# Nanobody mutations against a DUF3572 domain-containing protein

The target is a DUF3572 domain-containing protein from Sphingomonadaceae; the sequence used may represent a single domain.

Target sequence: MRPSVTNNDPSELALRALVWTLAEPERALRLLDVTGLTPSDLRARASDPAVLSATLAFLLAHEPDLIACADGLDVRPEDLARAHAALDGPTDTGDYA

The binder is a nanobody, numbered sequentially along its chain.

Starting sequence: EVQLVESGGGLVQAGGSLRLSCAASGSISTILVIGWYRQAPGKQRVVVASIINEGDTLYSNSVKGRFTISRDNAKNTVYLQMNSLKPEDTAVYYCWLIDLGFKEYWGQGTQVTVSS

Modelled complex:
Amino acid sequence: MRPSVTNNDPSELALRALVWTLAEPERALRLLDVTGLTPSDLRARASDPAVLSATLAFLLAHEPDLIACADGLDVRPEDLARAHAALDGPTDTGDYA
Amino acid sequence: EVQLVESGGGLVQAGGSLRLSCAASGSISTILVIGWYRQAPGKQRVVVASIINEGDTLYSNSVKGRFTISRDNAKNTVYLQMNSLKPEDTAVYYCWLIDLGFKEYWGQGTQVTVSS
Repeated sequence: MRPSVTNNDPSELALRALVWTLAEPERALRLLDVTGLTPSDLRARASDPAVLSATLAFLLAHEPDLIACADGLDVRPEDLARAHAALDGPTDTGDYA
Repeated sequence: EVQLVESGGGLVQAGGSLRLSCAASGSISTILVIGWYRQAPGKQRVVVASIINEGDTLYSNSVKGRFTISRDNAKNTVYLQMNSLKPEDTAVYYCWLIDLGFKEYWGQGTQVTVSS
């Protein structure tokens, strides 16, 4: 397979998606409702892989939000799905980039 | 009530540098995210750089390595240092923050124009 998967760090892309999600207060509140997180949890643990995976899962469950987020970050919706797949499963293979 | 005031925009030639400042005034509870968006003509507003928590800085791919976001805690001020500017960086730049109460604040925007 020719393409390199190291172009977009999944954690960095997911954190950008989290920031985007928080930019719309109604969406941010729905994220908290779905995930059970508090604003203090976000401040303390925004970079936690579990928080980031939950953010991407929230977007993937709502196609209009997913498409809007991809547009806002200047990426494709499938880039967000790929980042979620990378974060959702812990791997011990050392494939992290 | 919180007000965000941007400054530092203007006209600059390609390859040049510009530093934007955003001063927050008023009573802010703890800041959750603070950063910069930009809106180019005919495009939607997109995030350029942000600080989440106290140390996680994030950049869009188009500005990474050229722009640096920083924060002066004593002055409640955030800066965007923009180096190696390109015409495609032309946009209105907005300062933005969300506090722990999920109140969202935006600046009025400052125009950055990069000509060659």

The target site is mostly helical, with a nonpolar surface including Leu15, Val19, Leu22, Pro39 and Leu42, alongside charged Glu12, Arg16 and Arg43. All structures and binding outcomes here come from computation, not experiment. Each step mutates the best design so far and is compared with it.

## Step 1: S50R + L100I

Binder Ser50 (CDR2) grazes target Val19, while Leu100 (CDR3) rests against target Pro39 and Arg43. Computed binding goes down sharply, and no reliable pose emerges. A long, charged arginine may fit poorly beside Val19, although either mutation could be responsible.

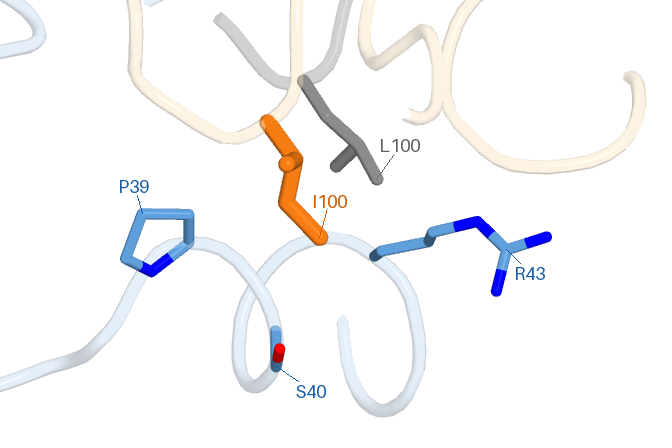
L100I near target Pro39, Ser40 and Arg43, with the old side chain gray, the new one orange and target residues blue. Only one of the repeated predictions is pictured each time, with dashes for its possible hydrogen bonds; only those that persist from model to model count as bonds in the text.

## Step 2: L32I + L58D

Binder Leu32 (CDR1) contacts target Leu42 and Arg43, and Leu58 (CDR2) lies against target Leu15 and Arg16. The pair is predicted to be damaging. The binding mode is uncertain, but aspartate plausibly sacrifices nonpolar contact with Leu15.

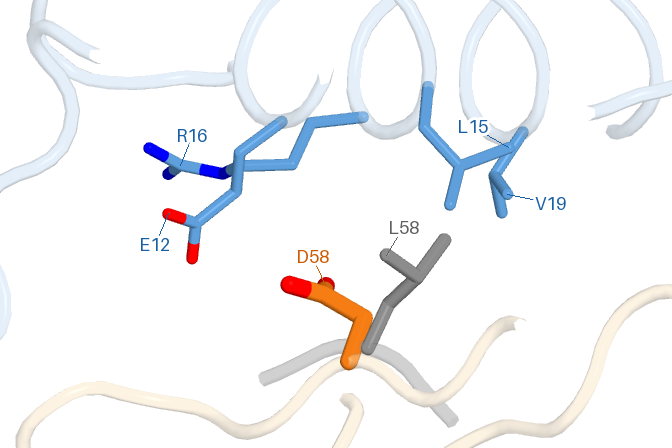
L58D with target Glu12, Leu15, Arg16 and Val19.

## Step 3: I52M + L100N

Binder Ile52 (CDR2) meets target Leu15, Val19 and Ala46; Leu100 covers target Pro39 and Arg43. The variant scores below the starting design and cannot be placed with confidence. Flexible methionine or polar asparagine may fill these sites less well.

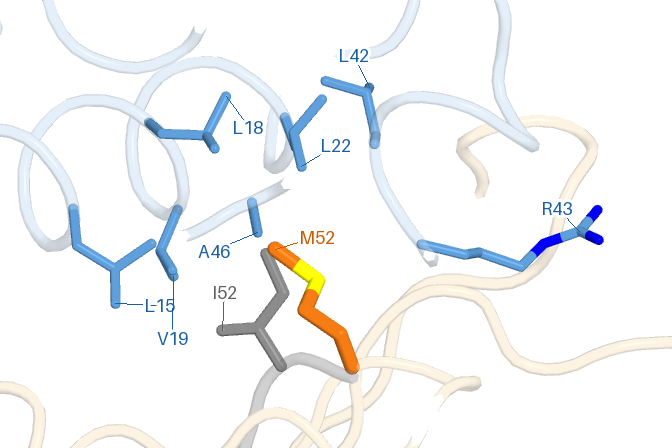
I52M among target Leu15, Val19, Ala46 and their neighbors.

## Step 4: L32Y

Binder Leu32, against target Leu42 and Arg43, changes alone. The predicted effect is negative. With no dependable pose, the reason is tentative: tyrosine may be too bulky for this space.

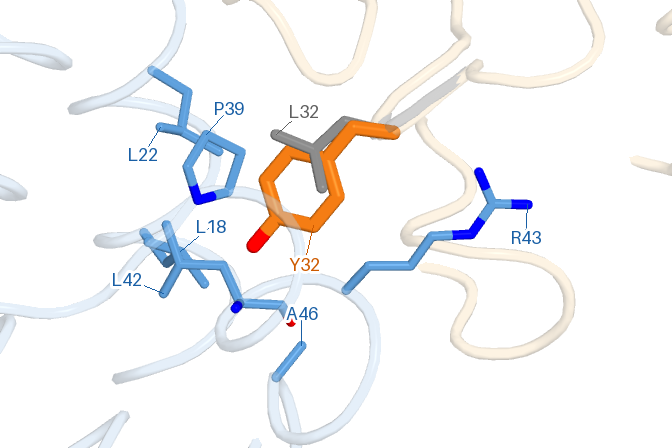
L32Y near target Leu22, Leu42 and Arg43.

## Step 5: I52R + F102Y

Binder Ile52 touches target Leu15, Val19 and Ala46, and Phe102 (CDR3) sits among target Leu22, Ala28, Leu32, Pro39 and Leu42. The variant scores far below the starting design, with its placement unresolved. Both mutations bring polar groups into nonpolar surroundings, a likely cost.

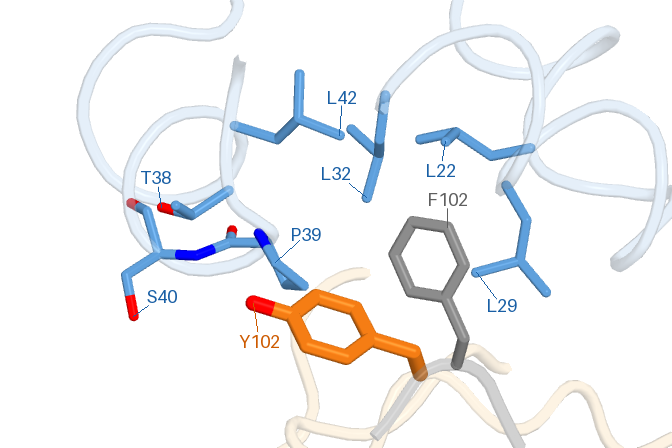
F102Y, laid onto the earlier design's pose, near target Leu22, Leu32, Pro39 and Leu42.

## Step 6: F102K

Only binder Phe102 changes, within that same nonpolar target patch. Lysine is predicted to be severely damaging and yields no trustworthy complex. Burying a charge among leucines is probably unfavorable.

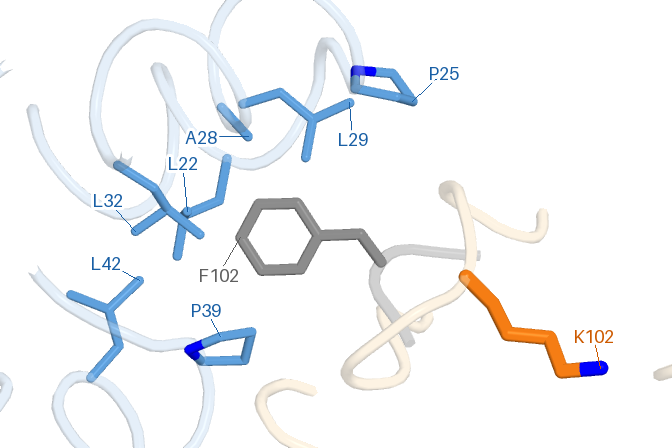
F102K, laid onto the earlier design's pose, near target Leu22, Ala28, Leu32 and Pro39.

## Step 7: T57K + E104N

Binder Thr57 (CDR2) has no persistent target contact, and Glu104 (CDR3) leans on target Pro25. Computed binding goes up markedly, and both mutations are carried forward.

Lys57 also makes no lasting contact, whereas Asn104 touches target Ala23 and hydrogen-bonds to its backbone. Binder Asn53 gains hydrogen bonds to the backbone of target Leu42 and Arg43, and binder Ile98 picks up Ala23 as Trp96 loses it. A short, neutral amide may suit position 104, though its contribution is not isolated.

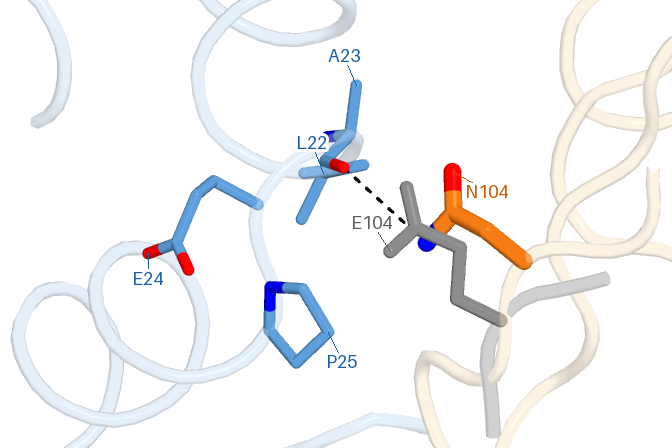
E104N beside target Leu22, Ala23, Glu24 and Pro25.

## Step 8: I98P + N104K

Binder Ile98 (CDR3) contacts target Leu22 and Ala23, and Asn104 bonds to the Ala23 backbone. The predicted effect is strongly negative. Pro98 only brushes Leu22, while Lys104 trades its hydrogen bond for contact with target Pro25 and a salt bridge to Glu24. That ion pair apparently cannot offset the lost packing, and proline may distort the loop.

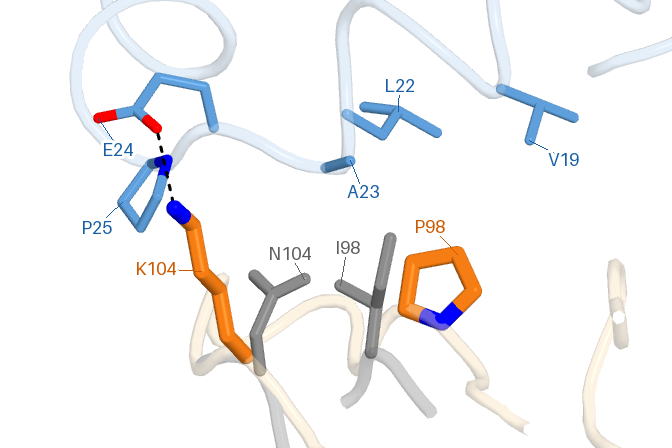
N104K + I98P with target Leu22, Ala23, Glu24 and Pro25.

## Step 9: I52F + N104D

Binder Ile52 lies on target Leu15, Val19 and Ala46, and Asn104 engages target Ala23. Computed binding drops steeply. Phe52 additionally reaches target Leu18, but Asp104, whose side chain cannot donate a hydrogen bond, shifts to target Pro25. Binder Asp56 loses its bond to target Ser47, and binder Asn53 its bond to target Leu42, suggesting a disturbed fit.

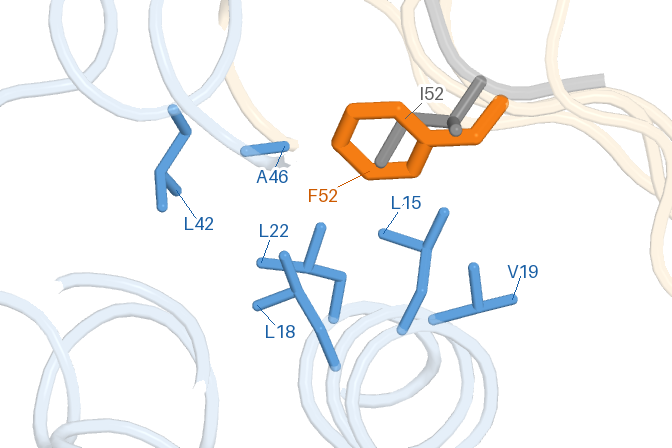
I52F among target Leu15, Leu18, Val19 and Ala46.

## Step 10: D56N + L58V

In CDR2, binder Asp56 touches target Leu15 and hydrogen-bonds to Ser47, while Leu58 contacts target Leu15 and Arg16. The pair is predicted to be tolerated, scoring about level, and is not kept. Both replacements preserve these contacts despite small shifts elsewhere, so neither the charge at 56 nor leucine's length at 58 appears essential.

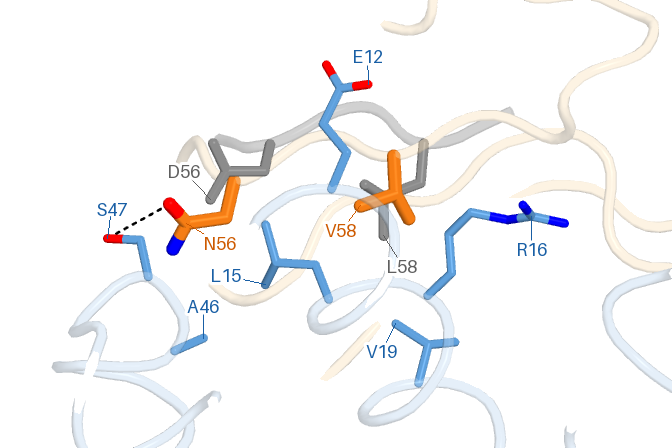
L58V + D56N near target Leu15, Arg16 and Ser47.

## Step 11: V33F + N53L

Binder Val33 (CDR1) touches target Val19, and Asn53 (CDR2) bonds to the backbone of target Leu42 and Arg43. The variant scores far below the best design so far and lacks a convincing pose. Crowding by either larger side chain is a possible cause.

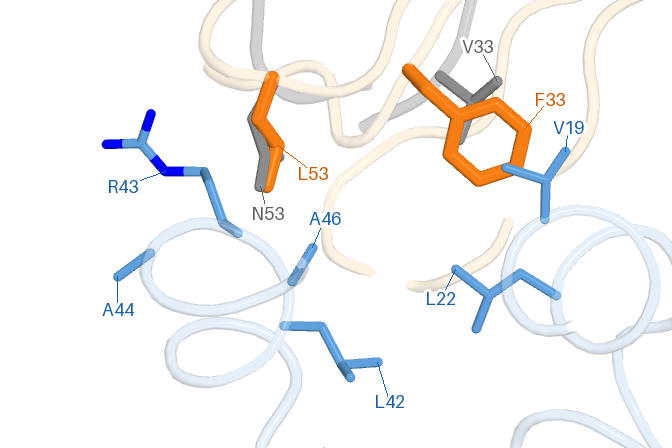
N53L + V33F near target Val19, Leu42 and Arg43.

## Step 12: T30D + F102I

Binder Thr30 (CDR1) rests on target Arg43, and Phe102 spans the nonpolar patch around target Leu22 and Pro39. The pair is predicted to be advantageous and is retained.

Asp30 only skims Arg43, and Ile102 keeps just Pro39. The backbone of binder Ile31 now hydrogen-bonds to Arg43, and binder Asn104 moves its bond from the target's Ala23 backbone to that of Leu22. Reduced packing does not explain the gain; added negative charge near Arg43 might contribute.

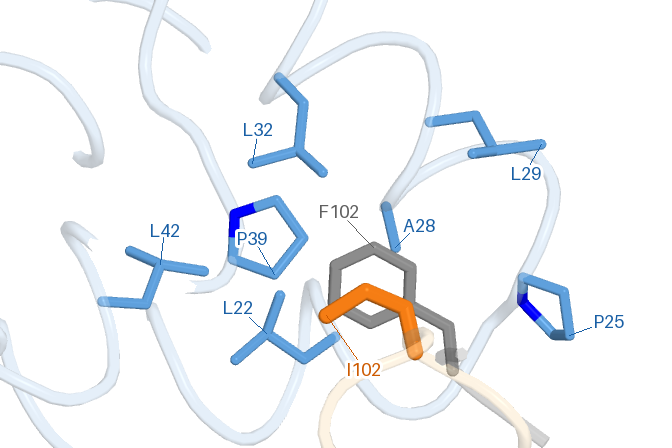
F102I with target Leu22, Leu32, Pro39 and Leu42.

## Step 13: N53G

Binder Asn53 lies against target Arg43 and bonds to the backbone there and at Leu42. Computed binding goes up, and glycine is carried forward.

Gly53 hardly meets Arg43, but binder Glu54 forms a salt bridge with it. Binder Ile52 shifts from target Leu15 to Leu18, framework Asn61 reaches target Asn7, and binder Asn104 loses its hydrogen bond. Removing the side chain probably lets CDR2 settle more favorably, outweighing the lost bonds.

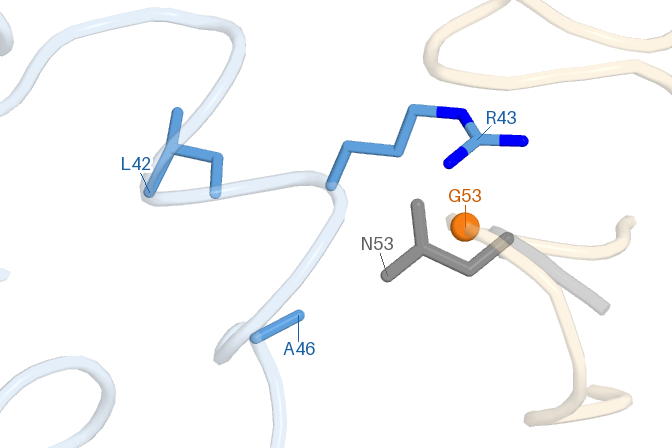
N53G beside target Leu42, Arg43 and Ala46.

## Step 14: I52V + N104L

Binder Ile52 now contacts target Leu18, Val19 and Ala46, and Asn104 touches target Ala23. The mutations are predicted to be highly damaging. Val52 reaches only Leu15 and Val19, Leu104 scarcely meets Ala23, and binder Ile31 loses its bond to target Arg43. Looser packing at either position could be responsible.

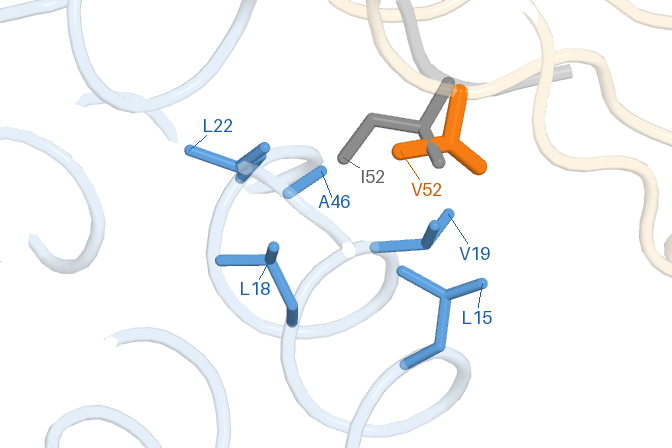
I52V near target Leu15, Leu18, Val19 and Ala46.

## Step 15: D30N + I98T

Binder Asp30 lightly touches target Arg43, while Ile98 covers target Leu22 and Ala23. The predicted effect is negative. Asn30 remains peripheral, Thr98 only grazes Leu22, and the binder's Glu54 salt bridge disappears, although Asn104 regains its bond to Ala23. Lost nonpolar contact or weaker attraction to Arg43 may account for the decline.

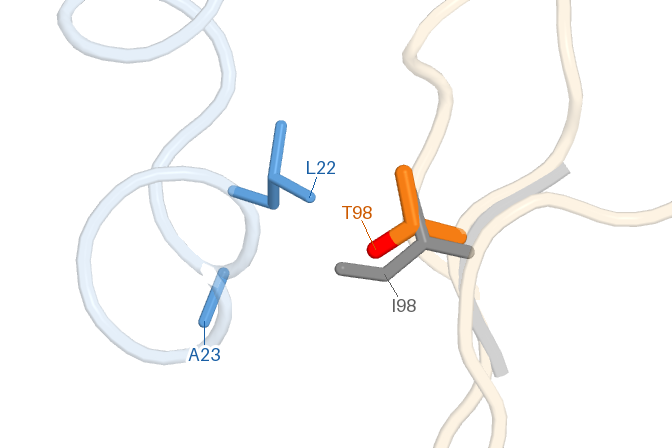
I98T beside target Leu22 and Ala23.

## Step 16: L100R

Binder Leu100 sits against target Pro39 and Arg43. Arginine scores below the best design so far. It hydrogen-bonds to target Ser40 but gives up the packing and places its positive charge near Arg43, which likely repels it.

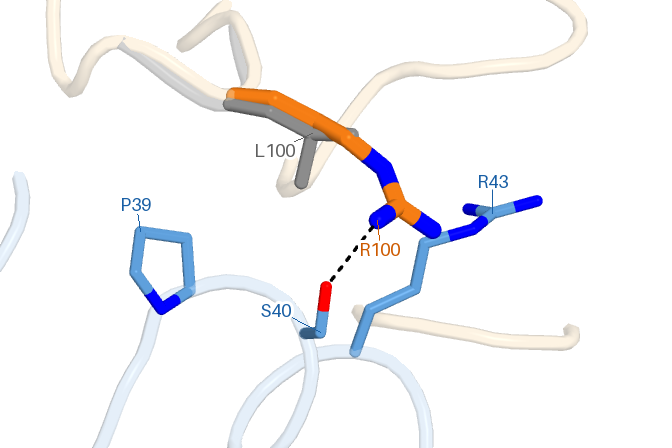
L100R with target Pro39, Ser40 and Arg43.

## Step 17: S29G + S50H

The backbone of binder Ser29 (CDR1) hydrogen-bonds to target Arg43, and Ser50 just reaches target Val19. Computed binding goes down. Gly29 loses steady contact, perhaps through greater loop flexibility. His50 presses on Val19, but binder Val33 loses that contact, and framework Lys64 approaches the like-charged target Arg16. Histidine may displace useful packing.

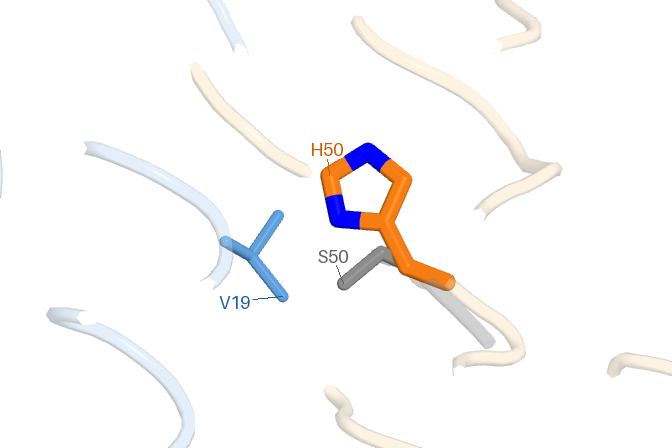
S50H beside target Val19.

## Final design

The best design overall comes from step 13 and carries T30D + N53G + T57K + F102I + E104N. Its predicted binding is far above that of the starting design, and its interface is modelled with confidence.

Final sequence: EVQLVESGGGLVQAGGSLRLSCAASGSISDILVIGWYRQAPGKQRVVVASIIGEGDKLYSNSVKGRFTISRDNAKNTVYLQMNSLKPEDTAVYYCWLIDLGIKNYWGQGTQVTVSS

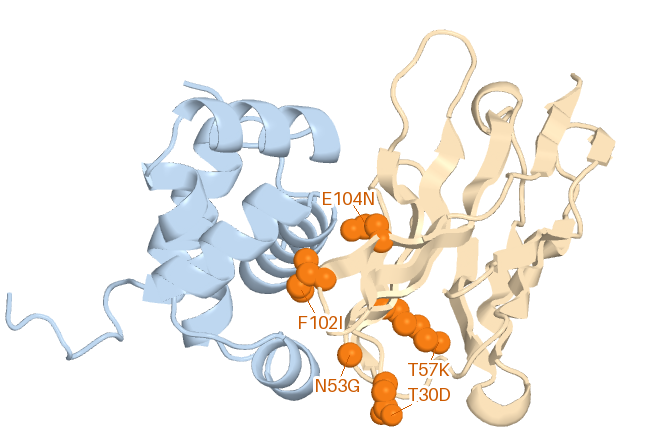
The final complex, with the target pale blue, the binder pale orange and side chains that differ from the start as orange spheres.

## What the predictions favor

The predictions favor medium-sized nonpolar side chains at the center: binder Leu32, Val33, Ile52, Ile98, Leu100 and Ile102 cover the target surface around Val19, Leu22, Pro39 and Leu42. Binder position 58 accepts leucine or valine, and position 56 aspartate or asparagine for the bond to target Ser47.

Target Arg43 is the polar focus, engaged by binder Glu54 and the backbones of Ser29 and Ile31, with glycine favored at binder position 53. Framework Lys64 pairs with target Glu12. Binder Asn104 and Ile52 remain the preferred residues at their positions, although alternatives are tested only in pairs.

The clearest features to avoid in the binder are tyrosine at 32, lysine at 102 and arginine at 100, beside target Arg43. Paired mutations also caution against bulk at 33 and 50, and against proline or threonine at 98.